The target is a thioesterase domain-containing protein: MSTQTTPSSFADEAPGVLFGLPMPMAAAMALRGEHIGGDTARIRMGFQPDLANSRGEAHGGAIATLLDCALASAARAHDPATFGVATIDLTLHFVAAGKGDLVATGHCERRGRSVSFARGEVRAEDGTLVALATGTFKLIERARQHQKT

The starting minibinder is: MRFHFDDEDIRDMKRYHKETLKDIQELLDAALPDDSEESRELKEFILRDQRESFKRNLKRAEEQNAQQ

Predicted starting complex, target first:
């Protein structure tokens, strides 16, 4: 039986895991990985009143976290089993209100020798562009871990 | 030293800036068409701010590299 460590199945990840990385914040924010591979990643953030601003729309900080996760995931999308990511910088622009479920798509534009560069955007389900981001990331080889605990 | 940019990183950063500004322009043209003053002003502001952010990031990386 083949035991692939690639993130080929994301639909049934436990809460608090995002594309194979333990991440308790993902459970708190209802983040679900929908796709990772090649140079791209896609993450859904389910609407929650606790993440809303005073107008019932997604808080800017929640959108920023969603974009950071999407860009970081894109930066390691070529080999998620091997790499984690440290964010060096992140720049965001908010375009429209974030209503309902939001979907972030990250795109790794360039993988250099020491750092990777990515961009991404968040859309509502109706296609409205909510926000965009750019960022610089450092890939970090994951330590081998005993994951059966 | 942990987030140090070498010469190759700086070349990659310059290419990334150029390609990404083009992608952001296309994204914003689709999302903020030139059919209202508000959309035009927001698009122009975002593009200007993104260019300035990239210039700042490149300048910092070049300064750190030159100190080696």
């Amino acid at each position: 039986m083949s035991t692939q460590t690639t993130p080929s199945s994301f639909a049934d990840e436990a809460p608090g895991v995002l594309f194979g990385l333990p991440m308790p914040m993902a459970a708190a924010m209802a983040l679900r990985g929908e796709h990772i591979g090649g140079d791209t990643a896609r993450i859904r953030m389910g609407f929650q009143p606790d993440l809303a601003n005073s107008r019932g729309e997604a808080h800017g900080g929640a959108i920023a976290t969603l974009l950071d996760c999407a860009l970081a995931s894109a930066a390691r999308a070529h080999d998620p089993a091997t790499f984690g990511v440290a964010t060096i910088d992140l720049t965001l622009h908010f375009v429209a209100a974030g209503k309902g479920d939001l979907v972030a798509t990250g795109h790794c534009e360039r993988r250099g020798r020491s750092v990777s560069f990515a961009r991404g955007e968040v859309r509502a389900e109706d296609g409205t562009l909510v926000a965009l981001a750019t960022g610089t990331f450092k890939l970090i080889e994951r330590a081998r871990q005993h994951q059966k605990t | 030293m942990r987030f140090h940019f070498d010469d190759e990183d700086i070349r990659d950063m310059k290419r990334y800036h150029k390609e990404t500004l083009k992608d952001i322009q296309e994204l914003l043209d689709a999302a903020l068409p030139d059919d209202s003053e508000e959309s035009r002003e927001l698009k122009e502001f975002i593009l200007r701010d993104q260019r300035e952010s990239f210039k700042r990031n490149l300048k910092r990386a070049e300064e750190q590299n030159a100190q080696q």

All structures and outcomes here are computed predictions, and none has been checked by experiment.

What happens when the binder takes Asp6Pro, Asp9Pro and Leu32Arg together?

Prediction: The variant ranks far lower than the start. Originally, Asp6 forms a salt bridge with target Arg113, while Asp9 and Leu32 touch target Val115 and Val95. The variant cannot be placed reliably. Proline at position 9 may disturb the first helix, but the mutations' effects cannot be separated.

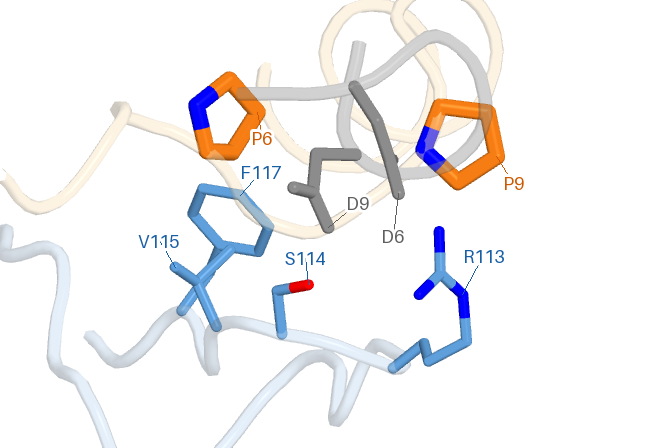
Asp9Pro and Asp6Pro are overlaid on the earlier pose near target Arg113 and Val115, with old side chains gray, new ones orange and target residues blue. Throughout, dashed lines are the polar contacts of just the one model drawn; the description keeps to bonds found in a majority of the models.

How does Glu8Gln, in the first helix, fare?

Prediction: It ranks about level with the start, which stays the best design so far. The neutral amide gives up a salt bridge to target Arg113, suggesting that this pairing contributes little.

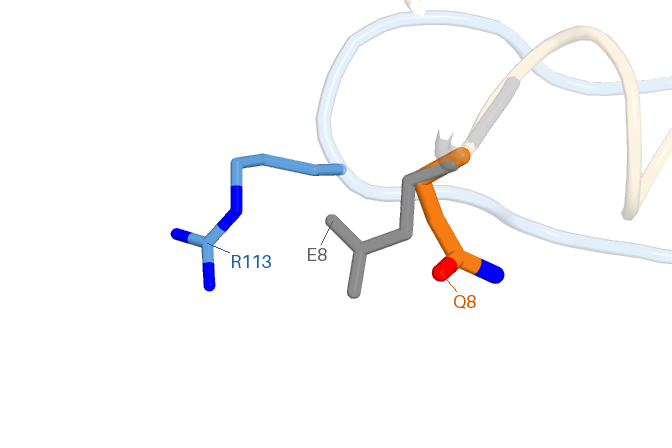
Glu8Gln is shown with target Arg113.

What do Phe3Val in the opening loop and Arg15Lys and Leu27Gln in the first helix do together?

Prediction: This variant ranks higher, and all three mutations carry forward. The smaller Val3 keeps contact with target Ile88 but no longer reaches target Lys138. Lys15, like the arginine, lies against the similarly charged target Arg110. Gln27 trades leucine's packing against target Leu129 and Leu132 for glancing contacts that extend to target Glu121 and Arg123. An amide may suit that partly charged patch, though no single mutation can be credited.

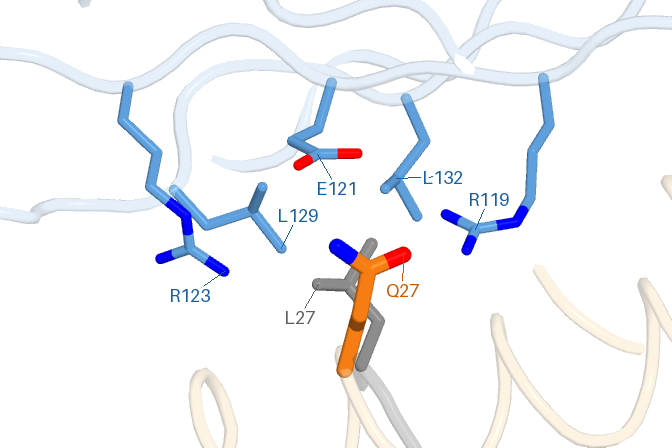
Leu27Gln is shown among target Glu121, Arg123, Leu129 and Leu132.

Where does a variant with Tyr16Arg, Leu42Tyr and Ile46Tyr land?

Prediction: It ranks far lower than the best design so far and has no dependable bound structure. Beforehand, binder Tyr16 nestles against target Glu109, Phe117 and Ala118 and hydrogen bonds to the target backbone. In the second helix, Leu42 grazes target Val95 and Ile46 meets target His93. Losing the ring at 16 or adding bulk at the other sites could be responsible.

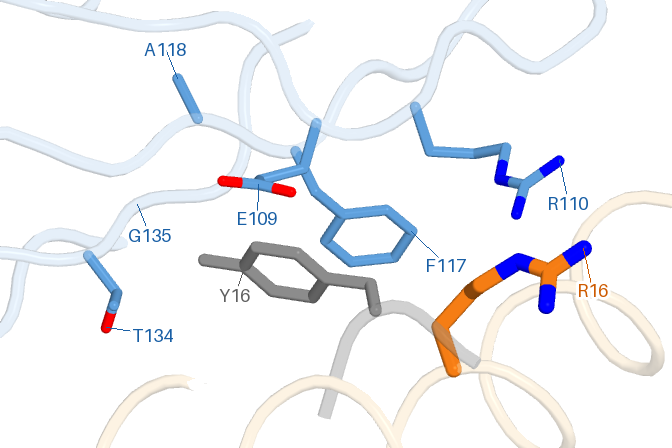
Tyr16Arg is shown with target Glu109, Phe117, Ala118 and Gly135.

What about Val3Trp, Ile46His and Gln50Leu?

Prediction: The combination ranks much lower. Trp3 keeps target Ile88 and adds target Lys138, and His46 hydrogen bonds to target His93 where isoleucine packed. Leu50, however, only brushes target His93 and Thr134, losing glutamine's hydrogen bond to the threonine. Poorer pairing with this polar patch is one possible cause.

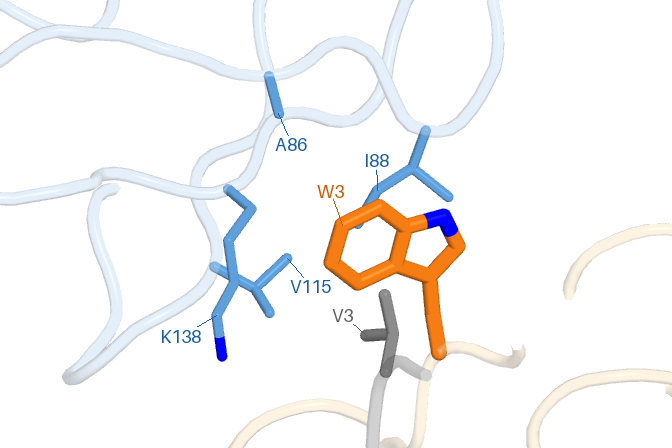
Val3Trp is shown near target Ile88 and Lys138.

How does Asp12Asn, in the first helix, change the ranking?

Prediction: The variant ranks higher and becomes the best design so far. Asn12 retains aspartate's contact with target Arg110 and also reaches target Phe117, as binder Phe5 now does. A neutral amide probably sits more comfortably beside that ring than a carboxylate. Farther along, binder Gln27 settles against target Glu121.

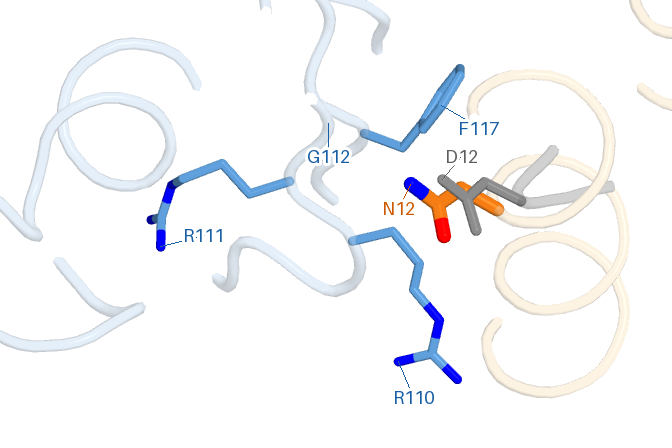
Asp12Asn is shown beside target Arg110 and Phe117.

With Asn12 carried forward, what does Tyr16Phe do?

Prediction: The ranking barely moves, so tyrosine stays. Phenylalanine loses the hydrogen bonds to the backbone of target Ala118 and Gly135, but keeps the ring's packing and extends it to target Arg119 and Thr134. The ring seems to matter more than the hydroxyl.

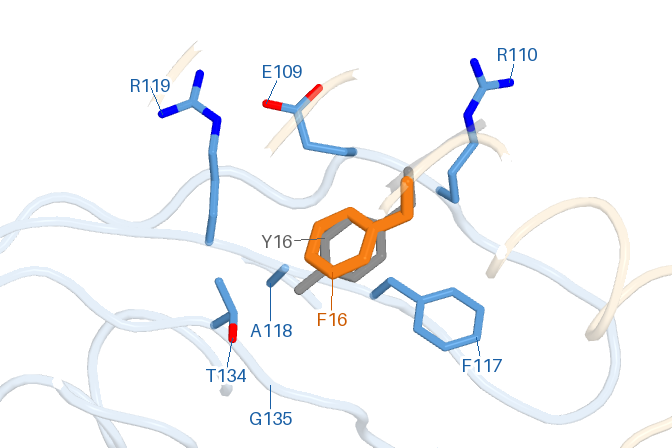
Tyr16Phe is shown with target Phe117, Ala118, Arg119 and Thr134.

What follows from lengthening a first-helix acid with Asp23Glu?

Prediction: It ranks about the same and is not kept. Glu23 still lies against target Arg119 but loses the salt bridge, while also escaping the nearby negative charge of target Glu121. These changes may offset each other.

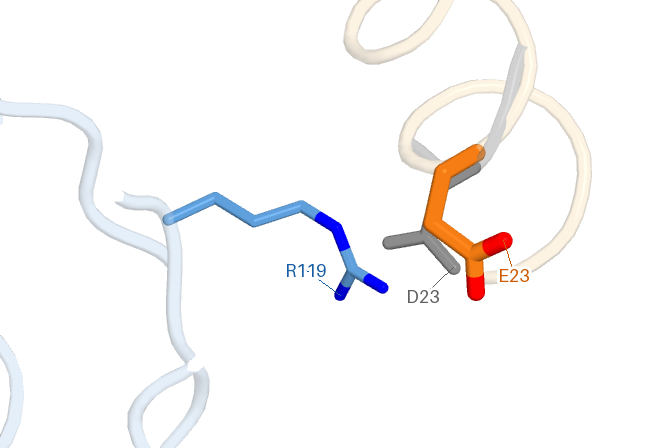
Asp23Glu is shown next to target Arg119.

How does the second helix respond to Leu42Gln?

Prediction: The rank is essentially unchanged, and leucine remains. Where leucine only skims target Val95, glutamine hydrogen bonds to its backbone. That bond may merely replace one with water, bringing little net benefit.

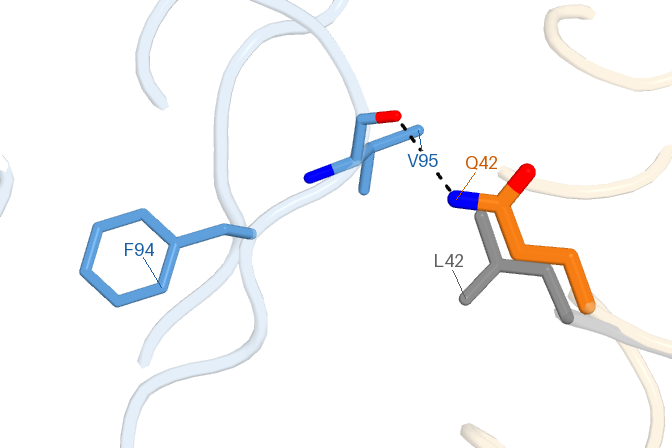
Leu42Gln is shown near target Phe94 and Val95.

What if Tyr16Phe, Thr20Ala and Asp23Glu come together?

Prediction: The variant roughly ties with the best design so far and does not replace it. Phe16 again exchanges hydrogen bonds for wider packing. Ala20 scarcely reaches target Arg119, which threonine rested against, while Glu23 this time keeps the salt bridge to that arginine. Threonine's contact appears dispensable in this setting.

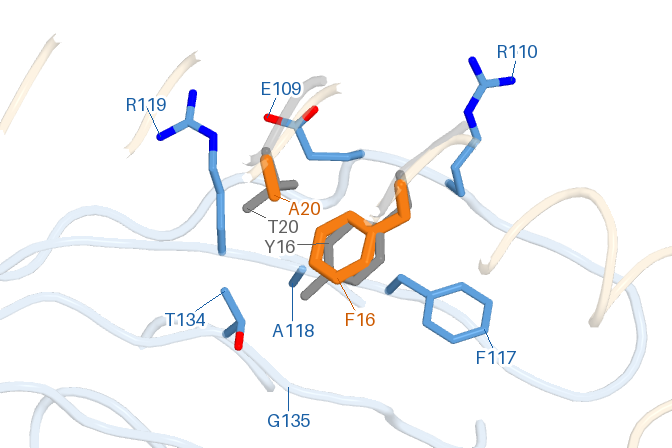
Tyr16Phe and Thr20Ala are shown with target Phe117, Ala118 and Arg119.

How does Asn12Tyr compare?

Prediction: Tyrosine ranks far lower. It touches target Arg110 and Phe117 just as asparagine does, but binder Phe5, Lys15 and Tyr16 lose their packing with target Phe117, Arg110 and Ala118, respectively. The large ring probably crowds its neighbours out of place.

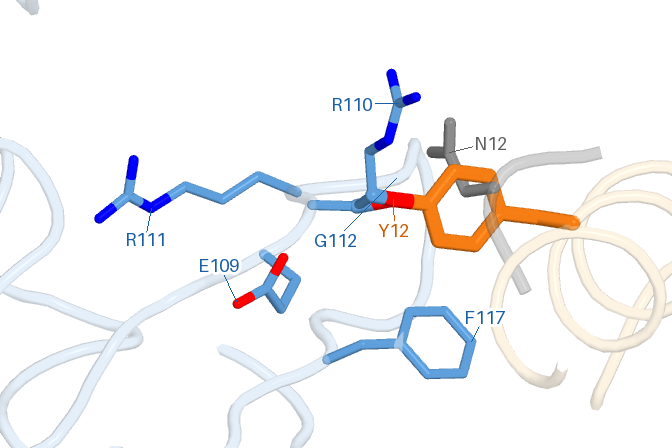
Asn12Tyr is shown beside target Arg110 and Phe117.

What is the effect of Ile24Met, in the first helix?

Prediction: The rank holds about steady, so isoleucine stays. The longer methionine rests against target Leu132, which isoleucine hardly reaches, but binder Asp49 loses its packing with target His93. The gain and loss may balance.

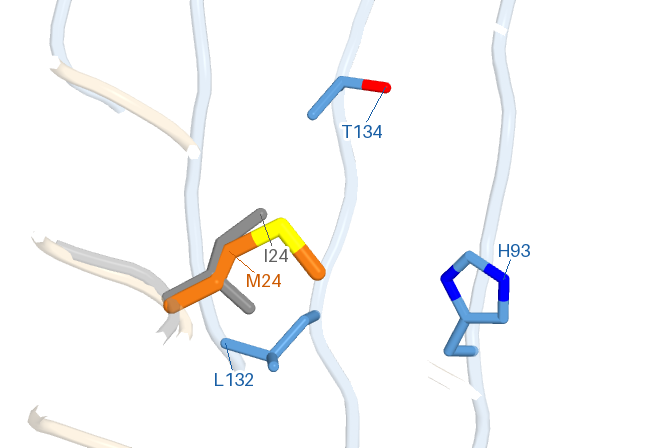
Ile24Met is shown with target His93, Leu132 and Thr134.

What does Met1Arg do at the tip of the binder?

Prediction: It ranks much the same and is set aside. Methionine lies against target Ala86 and Lys138, whereas arginine only grazes target Ala86 and Thr87. These contacts at the chain's end seem to count for little.

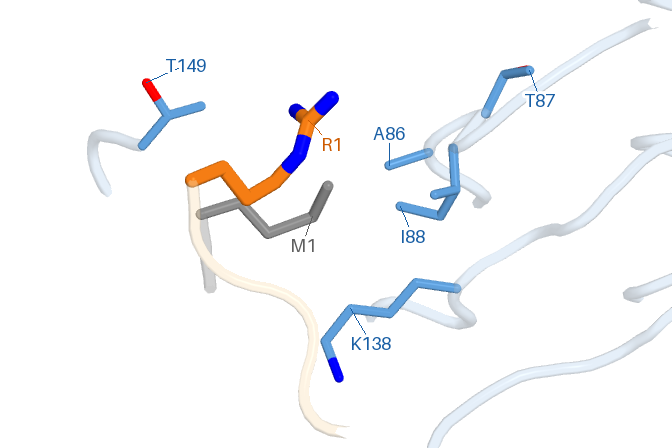
Met1Arg is shown near target Ala86, Thr87 and Lys138.

Where do Leu42Met, Phe54Glu and Asn57Gln, all in the second helix, leave the design?

Prediction: They leave it ranked far lower, with no trustworthy placement on the target. Before the change, Phe54 rests on target Thr134, while Leu42 and Asn57 make only faint contact with target Val95 and Asp89. Putting a charge in place of a packed ring is a plausible cause, but no variant isolates it.

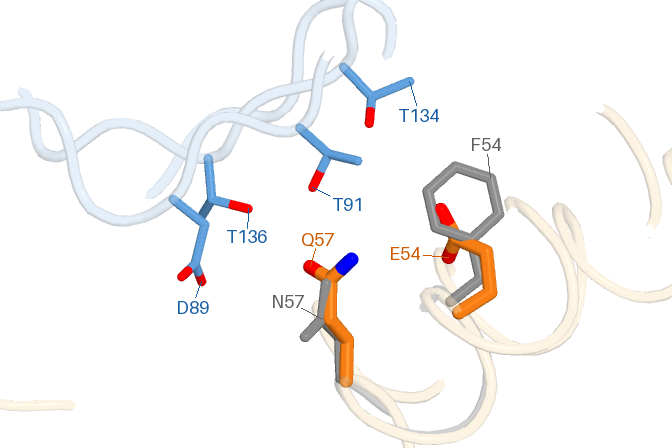
Asn57Gln and Phe54Glu are shown with target Asp89, Thr91 and Thr134.

How does an aromatic first residue, Met1Tyr, fare?

Prediction: There is no real change in rank, and methionine stays. Tyrosine gives up the contacts with target Ala86 and Lys138 and finds no lasting partner, again suggesting that this position adds little.

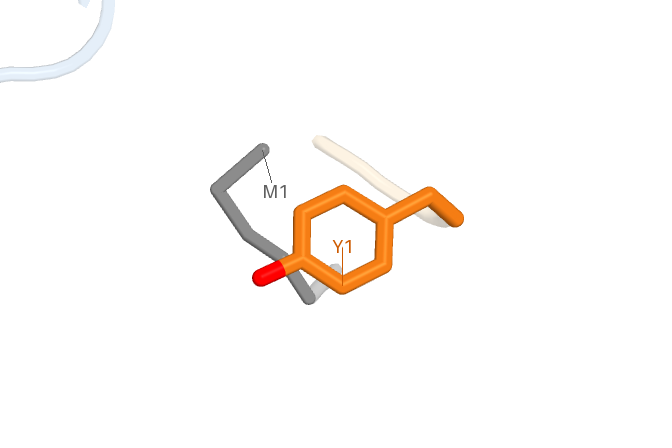
Met1Tyr is shown with the old binder overlaid on the new pose and no target residue close enough to draw.

What happens with Thr20Gly, in the first helix?

Prediction: This single mutation ranks far lower. Threonine touches target Arg119, and the glycine variant has no reliable pose to compare. Since alanine nearly gives up that contact in a variant that holds its rank, the likelier explanation is that flexible glycine destabilizes the helix.

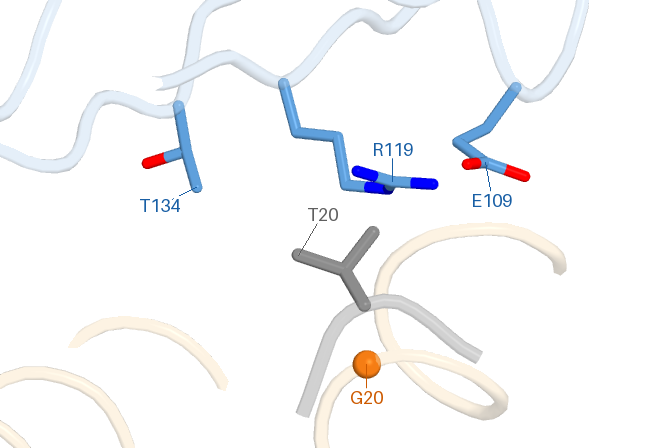
Thr20Gly is overlaid on the earlier pose near target Glu109, Arg119 and Thr134.

What does Lys15Leu do in the same helix?

Prediction: It ranks about level, and lysine is retained. Both side chains lie against target Arg110, so charge at this binder position seems unimportant.

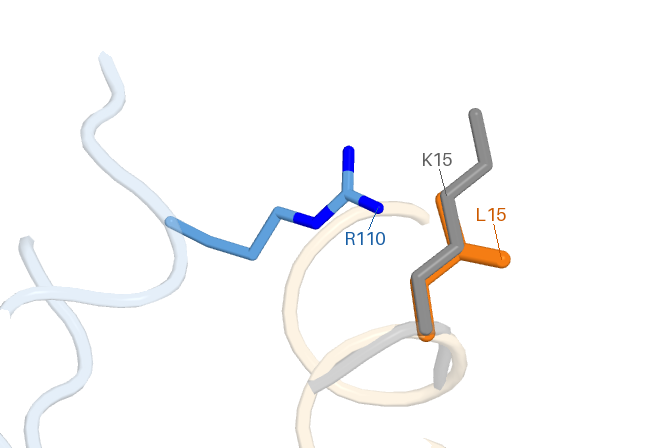
Lys15Leu is shown beside target Arg110.

The best design overall carries Phe3Val, Asp12Asn, Arg15Lys and Leu27Gln, ranks far higher than the start and has a confidently predicted interface. Its sequence is: MRVHFDDEDIRNMKKYHKETLKDIQEQLDAALPDDSEESRELKEFILRDQRESFKRNLKRAEEQNAQQ

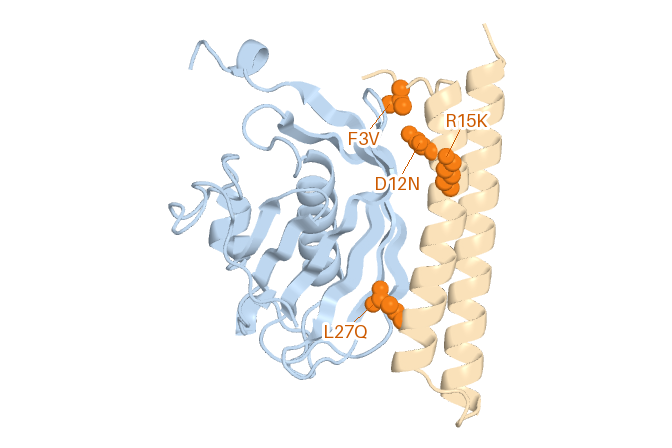
The final complex is shown with the target pale blue, the binder pale orange and side chains that differ from the start as orange spheres.

The predictions favor a binder that lays two helices across the target's strands. In the first helix, they favor a compact, neutral amide at position 12, beside target Arg110 and Phe117, and an aromatic ring at 16, either tyrosine or phenylalanine. Facing target Arg119, position 20 accepts threonine or, in the combination tried, alanine, and position 23 accepts either acid. Binder Gln27 hydrogen bonds to target Glu121 and Arg123 in the final model, although its benefit is never separated from that of Val3 and Lys15.

In the second helix, the favored design keeps Ile46, Asp49, Gln50 and Phe54 against target His93 and Thr134, with support coming only from modelled contacts and combined mutations. Binder positions 1, 8, 15, 24 and 42 tolerate the single changes tried. The clearest things to avoid are a bulky ring at 12 and glycine at 20. Less certainly, the predictions also argue against prolines near the start of the first helix and against charges in place of the rings at 16 and 54.